User: The target is the thiamine biosynthesis protein ThiS from Gammaproteobacteria.

Target sequence: MKLWFNGEVIEMVDAVSLEQLITYYQLVPHTIAVALNQQIIPRSVWSQQPLNDGDHIDVFQAIAGG

Starting minibinder: QNFFYQFFKKEQAKDLKKFMIIMQKLKKNRGKITSKKIKKLGKQFYNLLKKAIELLAEGDEENEEELEEIFEELKEIAEELKEFLKKLEKQ

A model of the two together, with the target as the first chain:
Amino acid sequence: MKLWFNGEVIEMVDAVSLEQLITYYQLVPHTIAVALNQQIIPRSVWSQQPLNDGDHIDVFQAIAGG
Amino acid sequence: QNFFYQFFKKEQAKDLKKFMIIMQKLKKNRGKITSKKIKKLGKQFYNLLKKAIELLAEGDEENEEELEEIFEELKEIAEELKEFLKKLEKQ
Repeated sequence: MKLWFNGEVIEMVDAVSLEQLITYYQLVPHTIAVALNQQIIPRSVWSQQPLNDGDHIDVFQAIAGG
Repeated sequence: QNFFYQFFKKEQAKDLKKFMIIMQKLKKNRGKITSKKIKKLGKQFYNLLKKAIELLAEGDEENEEELEEIFEELKEIAEELKEFLKKLEKQ
């Protein structure tokens, strides 16, 4: 399965949920917002949100420091 | 009803992408920012953006009014920061 993750193509196994992707990349859930195909998906839905071939996922995170 | 909700969520995602770019440019140019006004605006922008991200991730519909206010303020600050960053990169 091919996905667009923050503008780059990645390959994942089939039948992956949004939560599984977030865990795979070791992202800290309470620090991010996630958009699937330009629609924000709340944290409570991530485990129930399946990913499909060609999906676009954007992760938004405010990083302290600068 | 669902139509308008989805429209606002798509607009918010578009705006977040733009705000992320501004944050990255501010971080990249931190050592060159000497203006007290711009440092203050940058801190405001960061704090508002952090709050927006937290509220969006929660997904509670009662947060939508606060999110709209935060996004409007972010857009105003973003215009000023973009103008500053454009001038700074010209040097």

All structures here are predicted, and the verdicts on binding are computed from them rather than measured.

With Q6E and K14Q in the binder, is binding tightened or loosened?

Expert: Seemingly neither, in the prediction. On helix 1, position 6 still only grazes target Q39. Q14 gains a hydrogen bond to target Q38, while binder R30 stops resting against target G66. The starting design remains the incumbent.

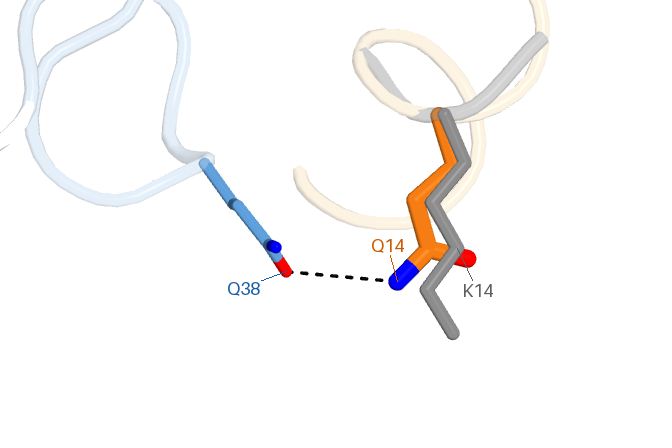
K14Q beside target Q38, with the old side chain gray, the new one orange and target residues blue. Only one of the repeated predictions is pictured each time, with dashes for its possible hydrogen bonds; the description keeps to bonds found in a majority of the models.

User: Does Y46D with L56F help or hurt?

Expert: It hurts badly in the prediction, leaving no reliable pose. On binder helix 2, Y46 covers target A62, I63 and A64, and L56 meets target I40. A charge facing that nonpolar stretch could be costly, as could a bulkier ring at 56.

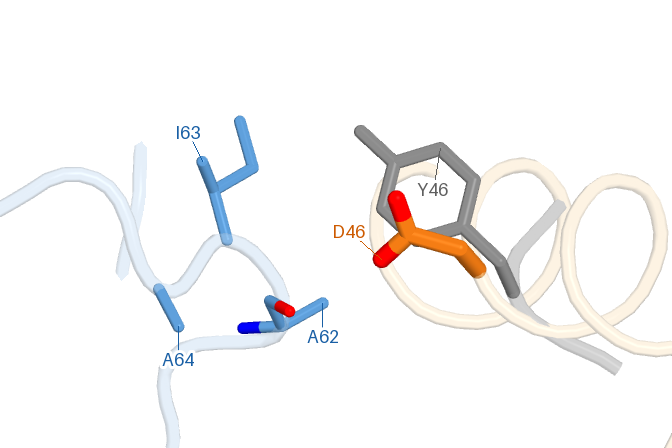
Y46D with target A62, I63 and A64.

User: Relative to the incumbent, would M20H and R30Y be expected to raise or lower binding?

Expert: Lower it, most likely. H20 still meets target F60, though it is more polar than methionine. Y30 gives up the arginine's hydrogen bond to the backbone of target G66, and binder A57 stops nestling against target R43. Either mutation could be responsible.

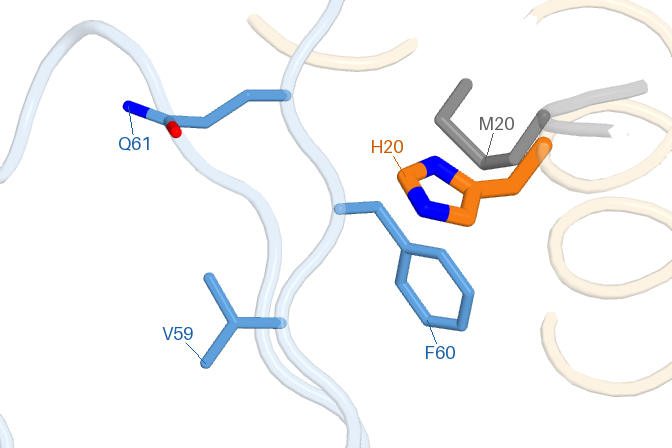
M20H with target V59, F60 and Q61.

User: Do K50I and I53S tighten or loosen binding?

Expert: They loosen it greatly, by the look of the prediction, and the binder finds no convincing placement. Its K50 touches target A62, while I53 sits among target I32, A33, F60, Q61 and A62. A small, polar serine probably leaves that patch uncovered, although K50I may contribute.

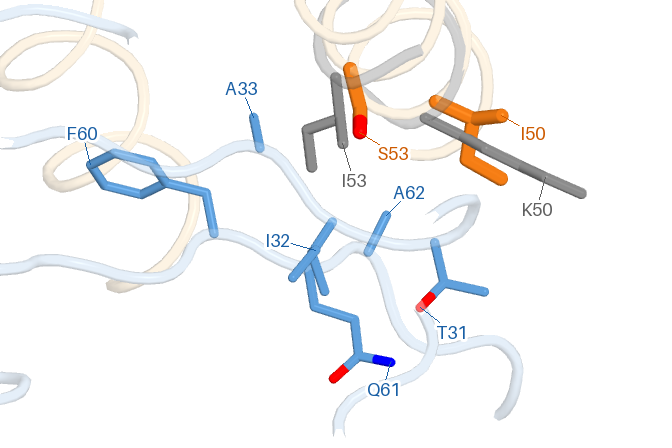
I53S and K50I, laid onto the incumbent's pose, with target I32, A33, F60, Q61 and A62.

User: Does K17F with I53L help or hurt?

Expert: It is predicted to hurt severely, again with no trustworthy pose. Binder K17 lies against target F60 and forms a salt bridge with target D58, which phenylalanine cannot do. Leucine keeps position 53 hydrophobic but branches differently. The charge, the shape or both may matter.

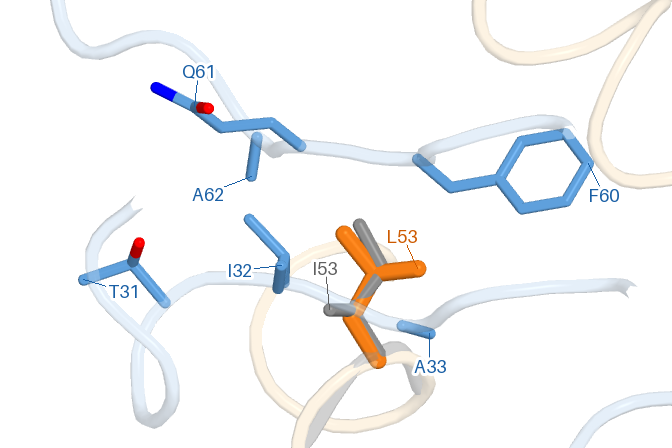
I53L with target I32, A33, F60, Q61 and A62.

User: Would K10R, Q24R and K90A be expected to raise or lower binding?

Expert: Raise it, most likely, and this mutant becomes the incumbent. R10 skims target N37, Q38 and Q39, where lysine reaches only Q38, and binder M20 adds contact with target Q61. Positions 24 and 90 stay off the target. These small shifts do not clearly explain the gain.

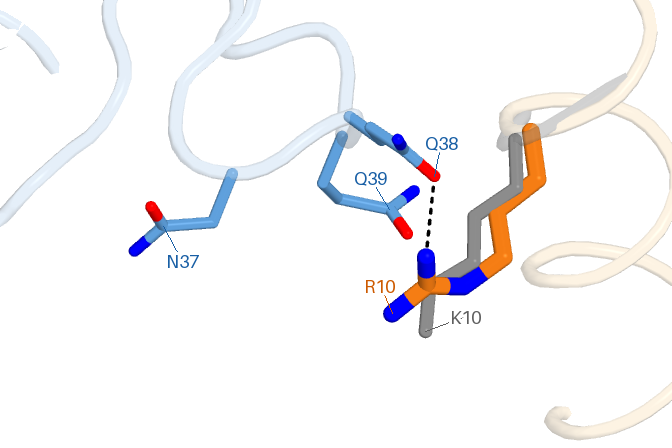
K10R with target N37, Q38 and Q39.

User: With K9T, is binding tightened or loosened?

Expert: Neither, as modelled, so the incumbent stays. Binder K9 only brushes target Q38, Q39 and I40, and the shorter threonine loses even that, apparently at no cost.

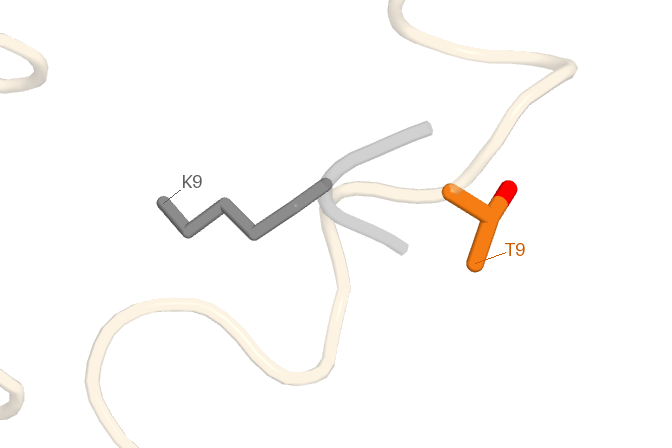
K9T, with the old binder laid onto the new pose and no target residue close enough to draw.

User: Does Q6R help or hurt?

Expert: Neither, the prediction says, and it is not kept. Arginine grazes target Q39 just as glutamine does. Binder R30 loses its hydrogen bond to target G66, which suggests that bond is dispensable.

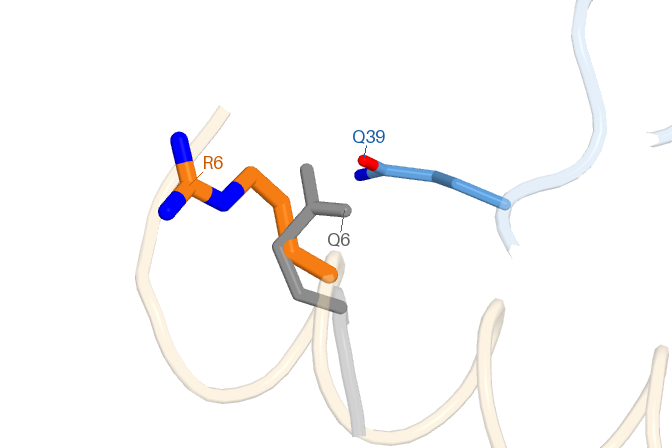
Q6R beside target Q39.

User: Would L16Y, Y46L and L56V be expected to raise or lower binding?

Expert: Lower it sharply, most likely. Y16 reaches target I40 as well as F60, but L46 abandons target A62 through A64, and V56 moves from target I40 to A33. Among other shifts, binder I53 loses target A33, and binder A57 loses its backbone hydrogen bond to target R43. The binder seems to sit differently, with no single mutation clearly to blame.

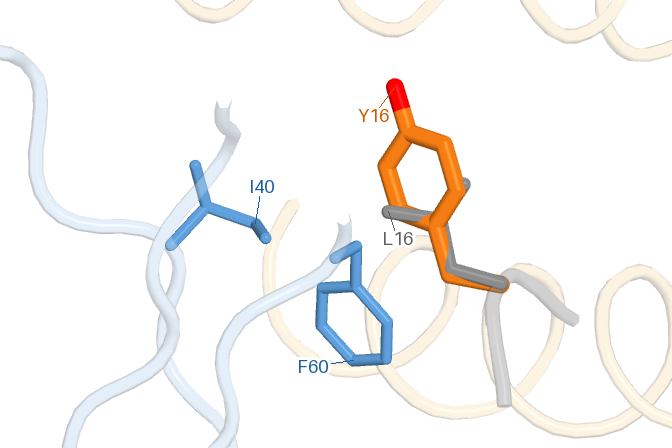
L16Y with target I40 and F60.

User: With K9M and A13G, is binding tightened or loosened?

Expert: Loosened a great deal, by the look of the model. M9 gains contact with target I40, but where A13 rests against target Q38, glycine only skims Q38, I40 and F60. Glycine removes a methyl group and tends to destabilize helices, making it the likelier culprit.

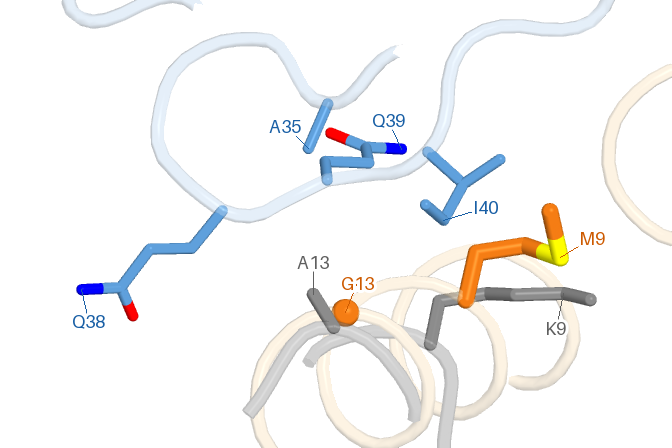
A13G and K9M with target A35, Q38, Q39 and I40.

User: Does K9H with K27R help or hurt?

Expert: Neither, in the prediction, so the incumbent holds. H9 settles against target I40, and position 27 trades a glancing contact with target G66 for equally light ones with I63, A64 and G65. These peripheral touches seem to add little.

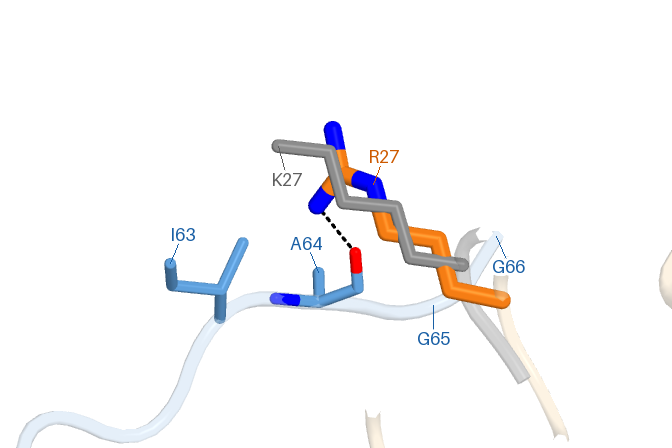
K27R with target I63, A64, G65 and G66.

User: Would L16Y alone be expected to raise or lower binding?

Expert: Lower it steeply, most likely, with no dependable pose remaining. Binder L16 lies against target F60, and tyrosine's larger ring and hydroxyl may not fit there. This mutation could by itself account for the earlier loss alongside Y46L and L56V.

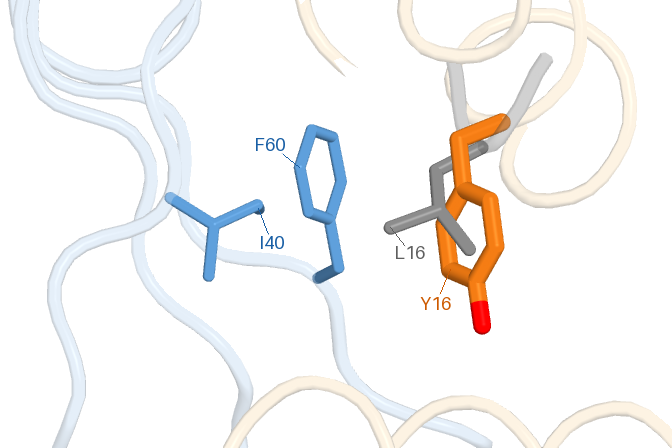
L16Y with target I40 and F60.

User: With L16F, is binding tightened or loosened?

Expert: Loosened greatly, by the look of the prediction. F16 still meets target F60, and binder L56 even adds target A33, so the contacts do not explain it. Since phenylalanine has no hydroxyl, the ring's size or shape is probably the trouble.

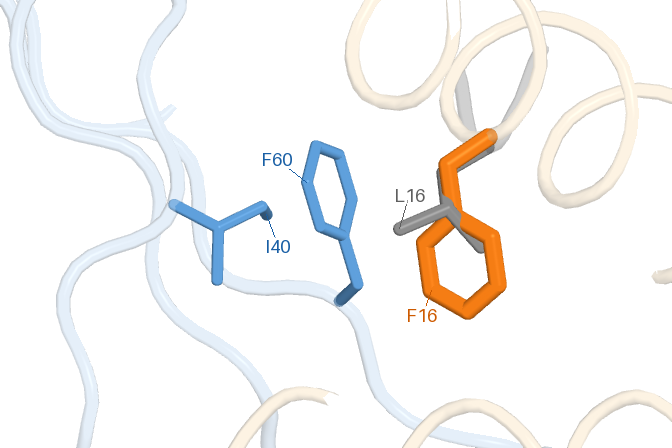
L16F with target I40 and F60.

User: Does K9R with G59F help or hurt?

Expert: It hurts, as computed. R9 loses the lysine's light touches on target Q38 through I40, and binder R30 loses its hydrogen bond to target G66, but both losses are tolerated in earlier mutants. F59 gains contact with target P42, yet replacing a glycine may strain that binder loop.

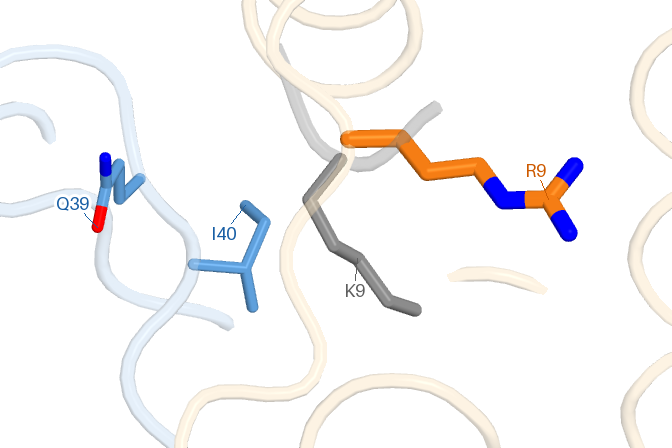
K9R with target Q39 and I40.

User: Would M23N and K27Y be expected to raise or lower binding?

Expert: Raise it, most likely, making this the new incumbent. M23 only brushes target I63, whereas N23 lies against it and hydrogen-bonds to its backbone. Y27 also leans on I63, replacing the lysine's faint contact with target G66. Binder A57 gains target A33, while R30 loses its bond to G66. Together the mutations plausibly satisfy both the polar backbone and the greasy side chain of I63.

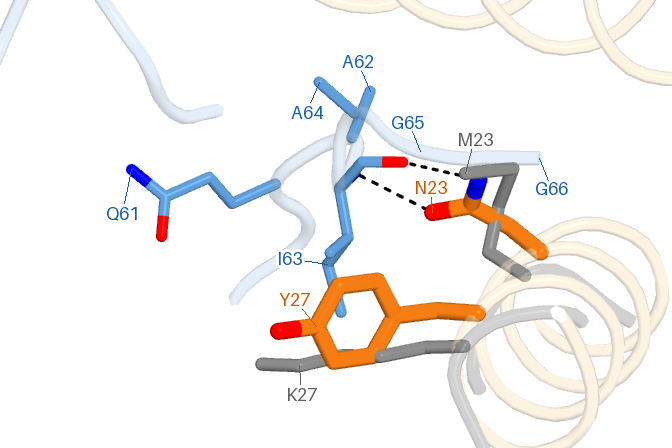
K27Y and M23N with target Q61 through G66.

User: With A13V, is binding tightened or loosened?

Expert: Tightened, by the look of the prediction, and this mutant takes over as the incumbent. Valine keeps alanine's contacts with target Q38 and I40 and adds A35. Its extra methyl groups probably fill a small hollow that alanine leaves partly empty.

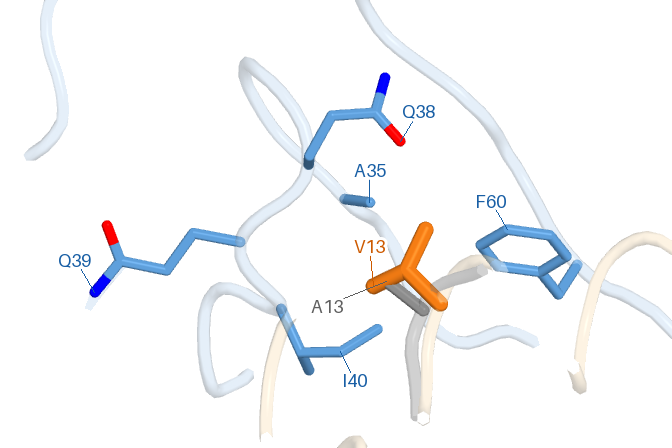
A13V with target A35, Q38, Q39, I40 and F60.

User: Does combining L16E, K50W and A57W help or hurt?

Expert: It is predicted to hurt heavily, leaving no credible pose. E16 puts a charge where leucine meets target F60. Binder K50 only grazes target A62, but A57 sits against target A33 and forms a backbone hydrogen bond with R43, so tryptophan may lack room there. Any of the three could contribute.

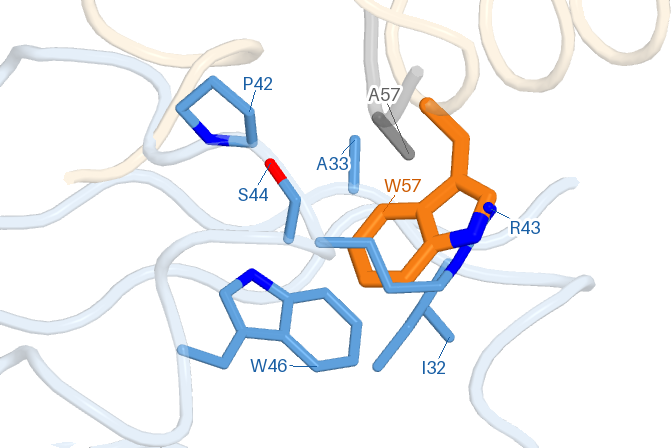
A57W, laid onto the incumbent's pose, with target I32, A33, P42, R43, S44 and W46.

User: Would K9T and V13A be expected to raise or lower binding?

Expert: Lower it markedly, most likely. T9 loses a slight touch on target Q38, and A13 keeps none of valine's contacts with target A35, Q38 and I40. Since K9T alone is neutral in an earlier incumbent, losing valine is the probable cause.

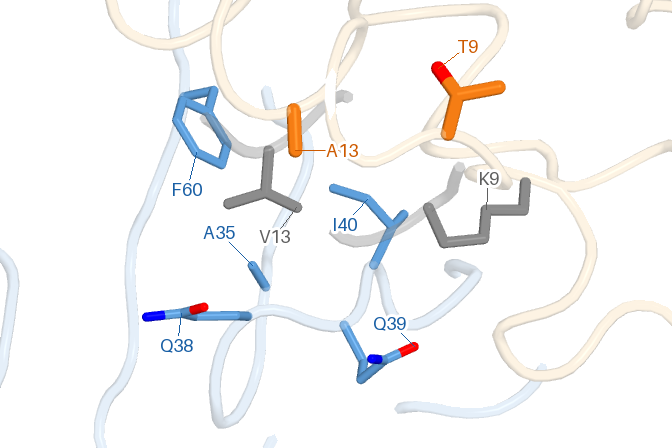
V13A and K9T with target A35, Q38, Q39, I40 and F60.

User: Which design is best overall, and what does this target want?

Expert: The best carries K10R, A13V, M23N, Q24R, K27Y and K90A. It is predicted to bind far better than the start, with a confidently modelled interface.

Its sequence is: QNFFYQFFKREQVKDLKKFMIINRKLYKNRGKITSKKIKKLGKQFYNLLKKAIELLAEGDEENEEELEEIFEELKEIAEELKEFLKKLEAQ

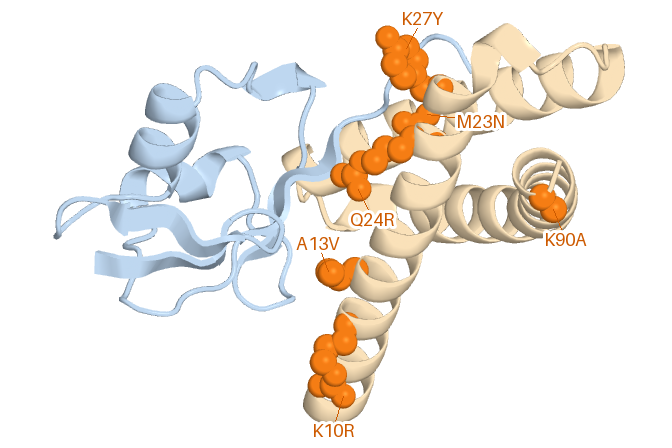
The final complex, with the target pale blue, the binder pale orange and side chains that differ from the start as orange spheres.

The predictions favor closely fitted aliphatic side chains over the target's hydrophobic face. On binder helix 1, that means V13 against target A35, Q38 and I40, with L16 and M20 on target F60. Beside them, binder K17 supplies a positive charge for target D58 and a hydrogen bond to Q38. Binder N23 and Y27, favored as a pair, offer target I63 a backbone hydrogen bond and an aromatic surface.

On helix 2, the best design keeps Y46 over target A62 through A64, L49 against A62, I53 between A33 and F60, L56 on I40, and a small A57 whose backbone bonds to R43. Mutations at 46, 53, 56 and 57 appear only in combinations, so the individual needs there are less certain.

The predictions most clearly disfavor aromatic rings at binder position 16. They also argue against shrinking 13, removing the charge at 17, or putting charged or small polar residues on the hydrophobic patches. Positions 6, 9 and 14 appear more forgiving, and extra contacts there bring no evident benefit.